Target, the divalent-cation tolerance protein CutA of Mariprofundus erugo: MAHISIIQTTLGSPDDAEKITTALLDEHLAACVQTSGPIISSYRWQGNIDNSREWRLTIKTTEANCPAVVSWLEAHHPYQTPEIIWQSLGCTDAYAAWCHDSVRQEQGE

Starting antibody Fv: VH: QVQLQQSGPGLVKPSGTLSLTCAVSGASLSIVSYLSWVRQSPGRGLEWIGGIYVDGKAKYSPSLKSRVTMSVDQPKNQFSLHLTSVTAADTAVYYCARQHGVSEYWGQGTLVTVSS VL: DIQLTQSPSSLSVSVGDRVTITCRASQAIYKFLAWYQQKPGKAPKLLLYAASYLQSGVPSRFSGSGSGTDFTLTISSLQPEDFATYYCQHFYGLHFFGGGTKVEIK

The predicted pose of the binder on its target:
């Protein structure tokens, strides 16, 4: 059974979502980054229920790359305490192969 | 082939500053490259010193944080370690490493001796 | 800070033996663990990344398992070139190493 990793985070603007998407794809850390939004996030903050508009990134990558993506997001996310969550999911063999090929880096880089 | 070449003095006086540079060939330092330094005292295990991304985002070992800085010279494809106020306890072989996704390459190691 | 405890600290083994080395994290670290091999006078060599993923060029006799706090490096049939010291490292936040496991010829 083939597996990939899904990593999710949210951002306060579509521009930030695009910057992160470009960084991950251009550097071959992710096979696919899906942006959805705007979404409404509701949470308790400083004693009140707050609502904010956000954009969700769903990042598809290999299980091997998942720690590098998570570490990079934590270092570069614009929020002080960002949502960075991940999961290993079963997938078809063809999709797993496509993901592995998409994050494959050439020898010497 | 990616190679990391270390340079810097192998002898440093007590209370001085240890300075090492790691030059990378065969790959560019990109915004996702994680650049680190590790040391190993004679006959002892590996000790992580710190790591940095090209935009200056860094973390350092808590035991060294007050004395250590790292920097990246992206145009020169180099990154550096500075450790101040050295003592004999800082005598070690120092290694640089570059991680880019799952790829990781190490420098050759530099023995730095802290002695009068 | 997350502490990594490796066991055993040393092993005396023969060529062909199955070798198992463990690394225990003081708190859960998911799969953010790497395994390194180091021979005297050489830089460490990354064997496994993300607990179980073999680096290019690493022989298939090396395998890794674990998630959370308990991790294992296995060498299914030890070869002469495998006598070395092995380190685990977690690589989220602070990248501390375990204390090492020296694998020696019996």
């Amino acid at each position: 059974m083939a597996h990939i990793s899904i990593i999710q985070t949210t951002l306060g603007s579509p521009d930030d979502a695009e910057k992160i998407t470009t960084a991950l794809l251009d550097e071959h850390l992710a096979a696919c980054v899906q942006t959805s939004g705007p979404i409404i996030s509701s949470y308790r903050w400083q004693g009140n229920i707050d609502n904010s508009r956000e954009w969700r990134l769903t990042i598809k990558t290999t299980e091997a790359n998942c720690p590098a993506v998570v570490s990079w997001l934590e270092a570069h996310h614009p929020y002080q305490t960002p949502e960075i969550i991940w999961q290993s999911l079963g997938c078809t063999d063809a999709y797993a192969a496509w993901c592995h090929d998409s994050v494959r880096q050439e020898q010497g880089e | 082939q990616v190679q990391l070449q270390q340079s810097g003095p192998g002898l440093v006086k007590p209370s001085g500053t240890l300075s090492l540079t790691c030059a990378v060939s065969g790959a560019s330092l990109s915004i996702v490259s994680y650049l680190s330094w590790v040391r190993q005292s004679p006959g002892r295990g590996l000790e992580w010193i710190g790591g940095i991304y090209v935009d200056g985002k860094a973390k350092y070992s808590p035991s060294l944080k007050s004395r250590v800085t790292m920097s990246v010279d992206q145009p020169k494809n180099q990154f550096s370690l500075h450790l101040t106020s050295v003592t004999a306890a800082d005598t070690a072989v120092y290694y640089c490493a570059r991680q880019h996704g799952v790829s990781e390459y190490w420098g050759q190691g530099t023995l730095v001796t802290v002695s009068s | 800070d997350i502490q990594l405890t490796q066991s055993p600290s040393s092993l005396s083994v023969s060529v062909g033996d199955r070798v198992t080395i463990t690394c225990r994290a003081s708190q859960a670290i998911y799969k953010f663990l790497a395994w390194y091999q180091q021979k005297p006078g050489k830089a460490p060599k990354l064997l496994l990344y993300a607990a179980s993923y073999l680096q290019s060029g690493v022989p298939s006799r090396f395998s890794g398992s674990g998630s959370g706090t308990d991790f294992t490096l296995t060498i299914s049939s030890l070869q002469p070139e495998d006598f070395a010291t092995y380190y685990c490292q977690h690589f989220y936040g602070l990248h501390f190493f375990g204390g090492g496991t020296k694998v020696e010829i019996k």

The site lay mainly on CutA's helices, combining the nonpolar surfaces of Pro67, Val70, Trp72 and nearby Trp86 with acidic Glu27, Glu63 and Glu74. Binder residues carry the prefix H: (heavy) or L: (light), target residues carry none, and numbering is sequential along each chain. All structures and binding outcomes were computed, not measured.

## Design 1

H:Tyr53His was combined with H:His100Gln. The CDR-H2 tyrosine had rested against Trp72, Ala75 and His76, while the CDR-H3 histidine grazed Glu27 and Gln105. Under these edits, the predicted interface became far weaker. No reliable pose emerged, so neither edit could be singled out.

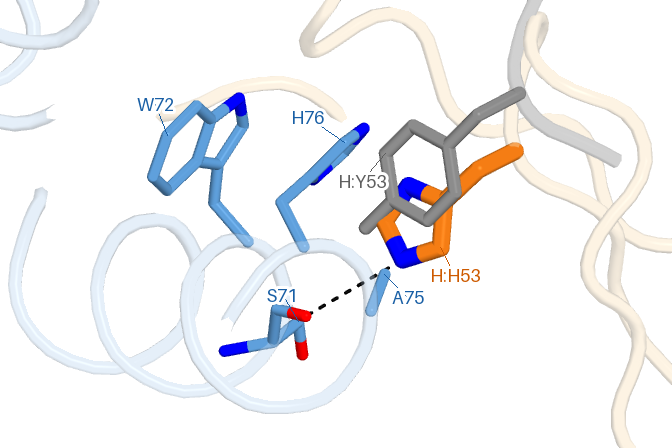
H:Tyr53His near Trp72, Ala75 and His76, with the old side chain gray, the new one orange and target residues blue. Throughout, dashed lines are the polar contacts of just the one model drawn; some don't hold up in repeat predictions, and the text doesn't count them.

## Design 2

H:Tyr53Asn replaced the same ring, and L:Tyr49Trp enlarged a framework residue touching Ala64. With both made, predicted binding fell sharply. The binder could not be placed confidently; lost aromatic packing and crowding near Ala64 were both possible causes.

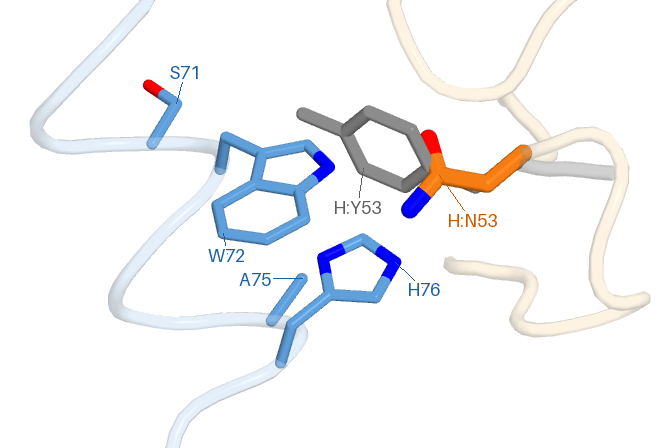
H:Tyr53Asn, overlaid on the parent pose, near Trp72, Ala75 and His76.

## Design 3

H:Tyr53Phe removed that ring's hydroxyl, while L:Tyr92Ser shortened a CDR-L3 residue that touched Val70 and hydrogen-bonded to Glu74. This binder roughly matched the parent sequence in predicted binding and was not adopted. H:Phe53 still met Trp72, Ala75 and His76, whereas L:Ser92 made no lasting contact. Neither the heavy-chain hydroxyl nor the light-chain tyrosine appeared essential here.

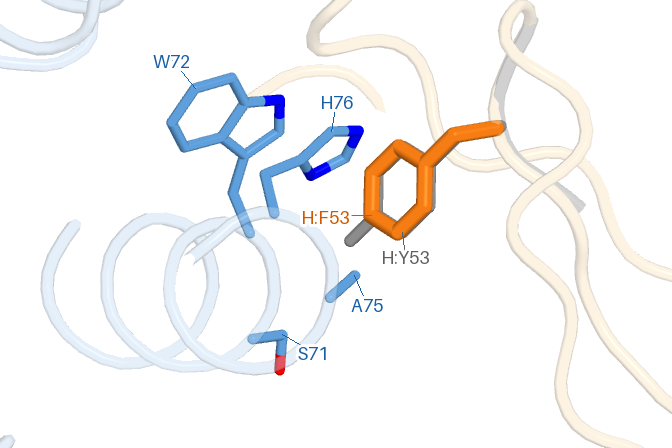
H:Tyr53Phe near Trp72, Ala75 and His76.

## Design 4

L:Ala50Leu enlarged a CDR-L2 residue lying against Pro67. Its effect was a large drop in predicted affinity. No dependable pose was found, but the space beside Pro67 probably had room for little more than a methyl group.

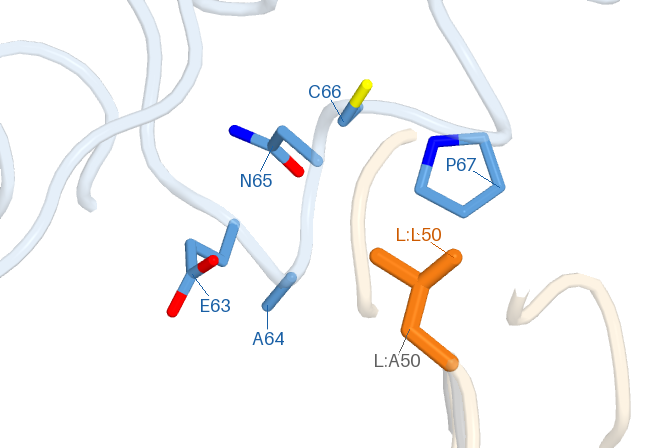
L:Ala50Leu, overlaid on the parent pose, near Ala64 and Pro67.

## Design 5

H:Val32Asp altered a CDR-H1 residue nestled against Glu27, Leu29 and Trp72, and L:Tyr92Asn replaced the tyrosine at Val70 and Glu74. The modelled interface became much weaker, and the pose uncertain. Burying a carboxylate beside Glu27 seemed the likelier cause, since L:Tyr92 had been dispensable in design 3, although neither edit was tested alone.

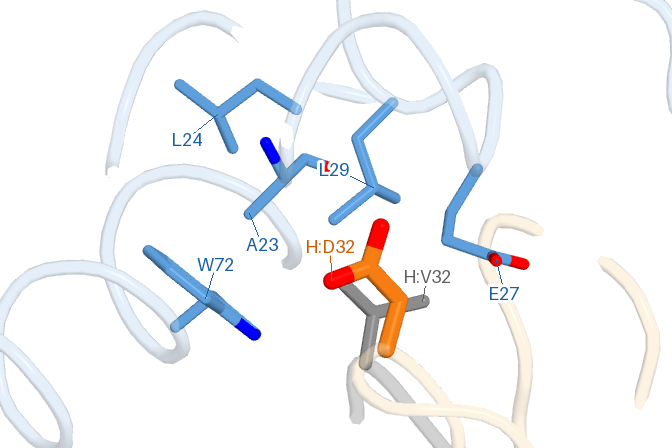
H:Val32Asp near Glu27, Leu29 and Trp72.

## Design 6

H:His100Arg lengthened the residue grazing Glu27 and Gln105. L:Tyr53His replaced a CDR-L2 tyrosine that hydrogen-bonded to Glu63 and touched Ala64. Predicted binding went up, and this design became the parent sequence.

H:Arg100 formed a salt bridge with Glu27 and hydrogen-bonded to Gln105, while L:His53 kept only the Ala64 contact. Elsewhere, H:Lys59 gained a salt bridge to Glu74 and L:Phe91 left Pro67. A long, positive side chain reaching Glu27 plausibly helped, but the two edits were not separated.

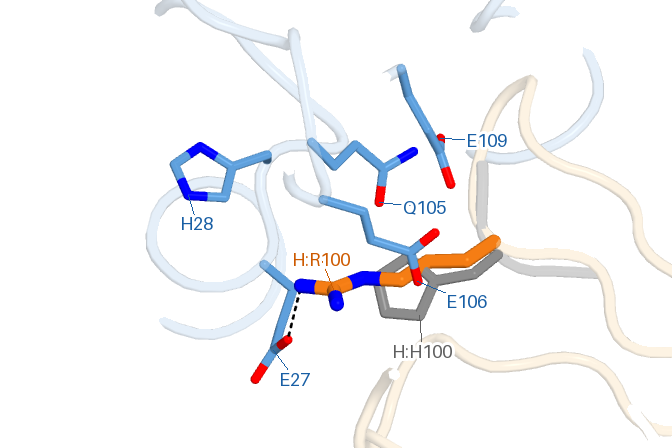
H:His100Arg near Glu27 and Gln105.

## Design 7

H:Lys57Glu reversed the charge of a CDR-H2 residue that only brushed Ala75 and His76. This binder was predicted to fall far short of the parent sequence. The glutamate remained equally peripheral, but the H:Lys59 salt bridge to Glu74 and a hydrogen bond from H:Ser103 to Glu109 disappeared. Repulsion from the acidic surface may have been responsible.

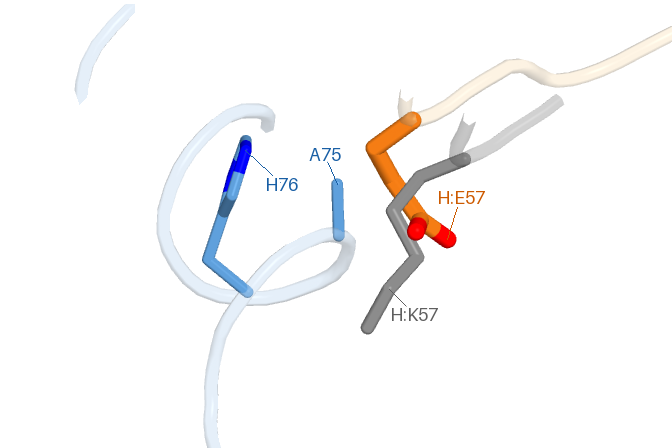
H:Lys57Glu near Ala75 and His76.

## Design 8

H:Ser30Trp replaced a small CDR-H1 residue hydrogen-bonded to Glu27. The edit greatly lowered expected affinity and left no trustworthy pose. The bulky indole probably could not fit where the hydroxyl had bonded.

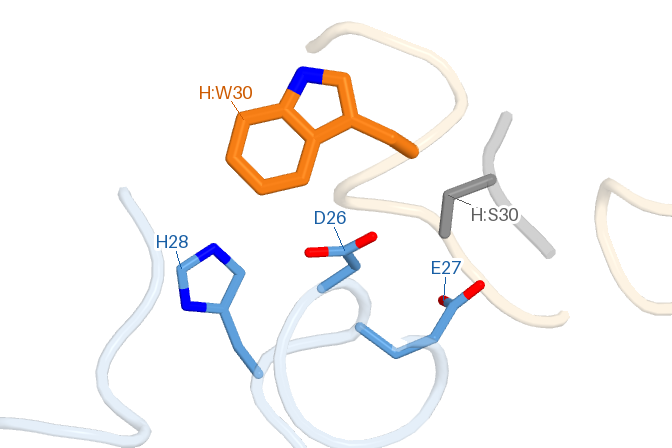
H:Ser30Trp near Asp26, Glu27 and His28.

## Design 9

H:Gln99Arg changed a CDR-H3 residue with no stable target contact. Under this edit, the predicted interface became stronger, and it was carried forward.

The arginine made no steady contact either. However, L:Tyr49 moved from Ala64 to Ala68, hydrogen-bonding to its backbone, and L:Phe91 regained Pro67. H:Arg100 lost its packing against Gln105, and H:Ser103 its bond to Glu109. The benefit was presumably indirect, through loop shape or attraction to the acidic site.

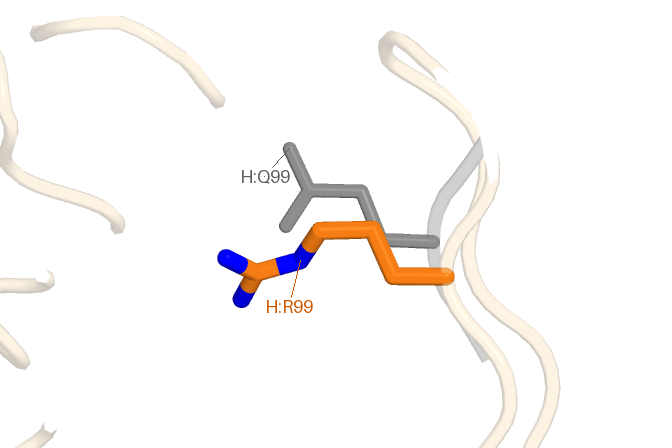
H:Gln99Arg, with no target residue close enough to draw.

## Design 10

H:Tyr53Phe, at the Trp72 patch, was paired with L:Tyr30Ser, which removed a CDR-L1 ring lying against Trp86. Predicted binding went down. H:Phe53 kept its contacts, and L:Ser30 touched and hydrogen-bonded to Trp86, but L:Tyr49 lost Ala68. The new bond may have been a poor exchange for broad aromatic packing.

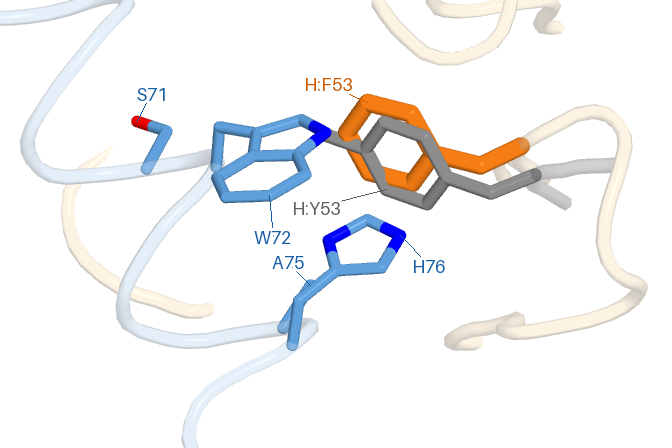
H:Tyr53Phe beside Trp72, Ala75 and His76.

## Design 11

H:Tyr53Phe was next combined with L:His53Tyr, restoring the original residue beside Ala64. The binder carrying both underperformed the parent sequence in predicted binding. Both rings kept their predecessors' partners, and the earlier Glu63 hydrogen bond did not return. The contacts did not explain the decline.

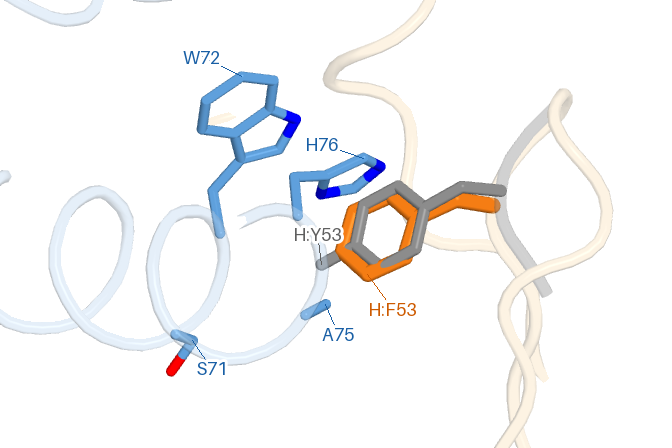
H:Tyr53Phe with Ser71, Trp72, Ala75 and His76.

## Design 12

H:Gly101Pro altered a CDR-H3 residue in glancing contact with Leu29, Ala68 and Gln105. The result was far lower computed affinity, without a credible pose. Proline may have excluded a backbone conformation that glycine allowed.

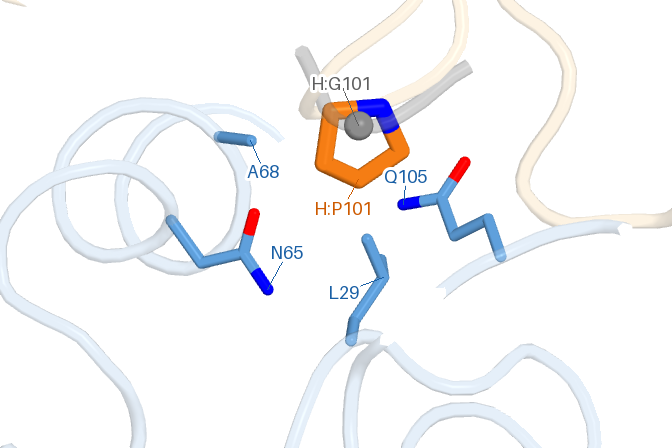
H:Gly101Pro, overlaid on the parent pose, near Leu29, Ala68 and Gln105.

## Design 13

H:Tyr34Phe changed a CDR-H1 residue without persistent target contact, and H:Asp55Asn neutralized a CDR-H2 residue hydrogen-bonded to His76. The modelled interface became stronger, and both edits entered the parent sequence.

H:Phe34 still made no steady contact, while H:Asn55 kept the hydrogen bond and also packed against His76. H:Ile31 gained a backbone hydrogen bond to His76, and H:Lys57 settled against Ala75. Removing a negative charge may have allowed a closer approach, though H:Phe34 could also have contributed.

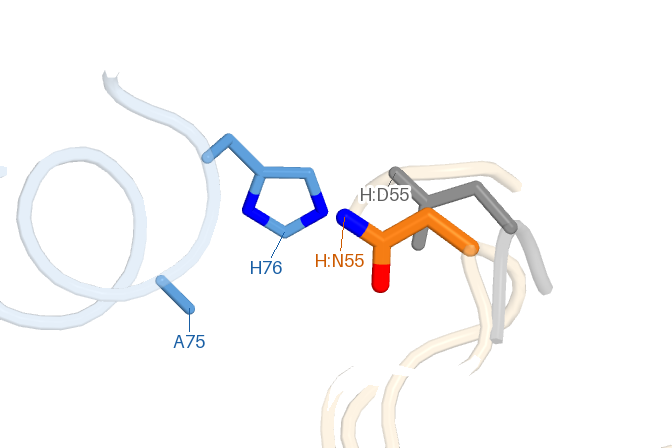
H:Asp55Asn near Ala75 and His76.

## Design 14

H:Tyr53Phe, at the Trp72 patch, accompanied H:Arg100Tyr, which replaced the salt-bridge partner of Glu27. With these edits, predicted binding decreased. H:Phe53 retained its packing, and H:Tyr100 hydrogen-bonded to Glu27 and touched Gln105 and Glu106. A neutral bond probably did not replace the charge pair, although a cost from H:Phe53 remained possible.

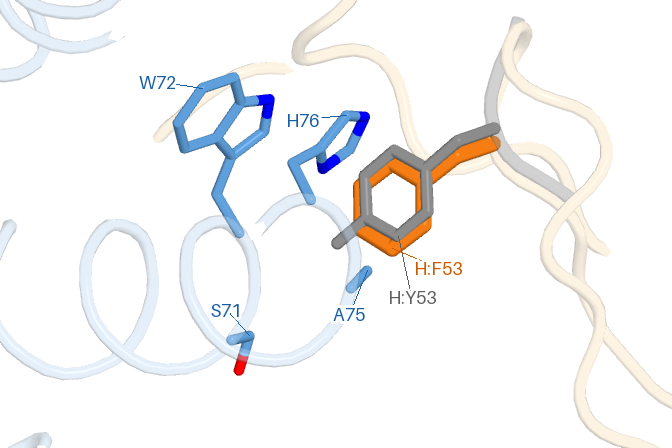
H:Tyr53Phe alongside Trp72, Ala75 and His76.

## Design 15

H:Arg100Tyr again replaced the arginine at Glu27, now with L:Phe91His, which changed a CDR-L3 ring resting on Pro67. This binder trailed the parent sequence by a wide predicted margin. H:Tyr100 touched Gln105 without bonding to Glu27. L:His91 stayed on Pro67 and L:Tyr92 gained Trp86, but H:Val102 lost Asn65 and L:Tyr49 lost Ala68. A more polar ring at Pro67 may have compounded the missing salt bridge.

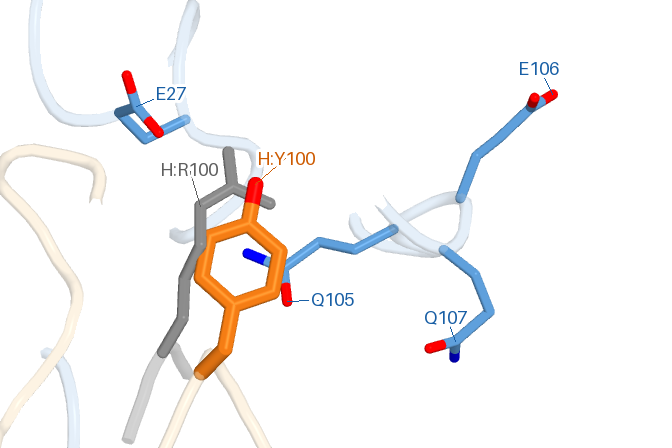
H:Arg100Tyr near Glu27, Gln105 and Glu106.

## Design 16

L:Phe91Arg alone replaced the ring on Pro67. It reduced predicted affinity severely. The arginine found no stable partner, and the same Asn65 and Ala68 contacts were lost, although H:Tyr53 gained hydrogen bonds to Ser71 and the Trp72 backbone. Positive charge apparently could not substitute for nonpolar packing here.

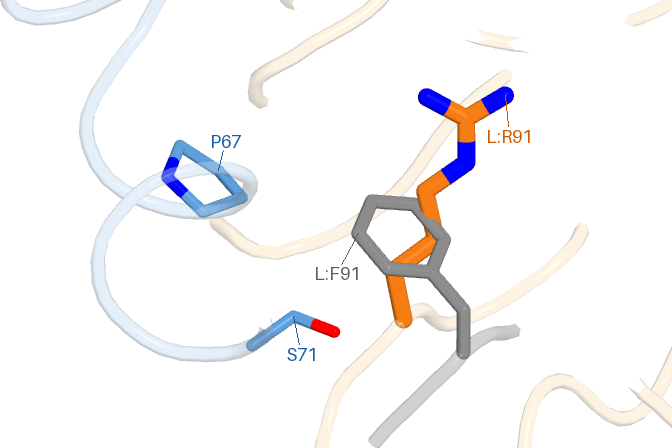
L:Phe91Arg near Pro67 and Ser71.

## Final sequence and site preferences

Design 13 was the best overall, with far better predicted binding than the start and a moderately confident modelled interface. It carried H:Tyr34Phe, H:Asp55Asn, H:Gln99Arg, H:His100Arg and L:Tyr53His.

Final sequence: VH: QVQLQQSGPGLVKPSGTLSLTCAVSGASLSIVSFLSWVRQSPGRGLEWIGGIYVNGKAKYSPSLKSRVTMSVDQPKNQFSLHLTSVTAADTAVYYCARRRGVSEYWGQGTLVTVSS VL: DIQLTQSPSSLSVSVGDRVTITCRASQAIYKFLAWYQQKPGKAPKLLLYAASHLQSGVPSRFSGSGSGTDFTLTISSLQPEDFATYYCQHFYGLHFFGGGTKVEIK

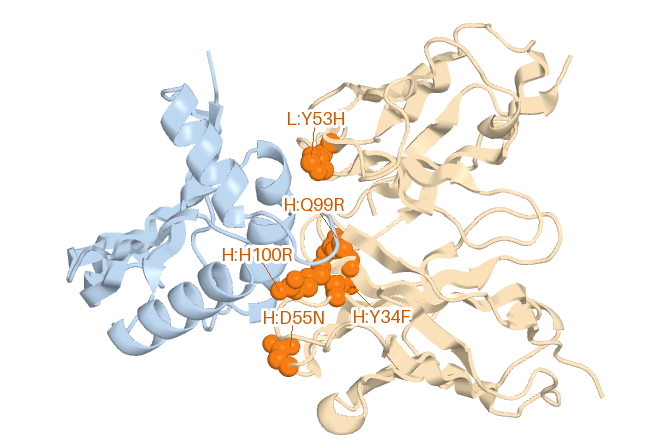
The final complex, with the target pale blue, the binder pale orange and side chains differing from the start as orange spheres.

The predictions favored nonpolar packing on two patches: H:Ile31, H:Val32 and an aromatic H:53, preferably tyrosine, around Trp72; and L:Tyr30, L:Phe32 and L:Phe91 across Pro67, Val70 and Trp86. Around these, they favored hydrogen bonds from H:Ser30 to Glu27, H:Asn55 to His76 and L:Tyr49 to Ala68. Basic residues suited the acidic surroundings, with H:Arg100 pairing with Glu27, L:Lys31 with Glu63, and H:Arg99 apparently helping indirectly.

They disfavored negative charge at H:57 and probably H:32, bulk at H:30 and L:50, proline in place of H:Gly101, and arginine in place of the ring on Pro67.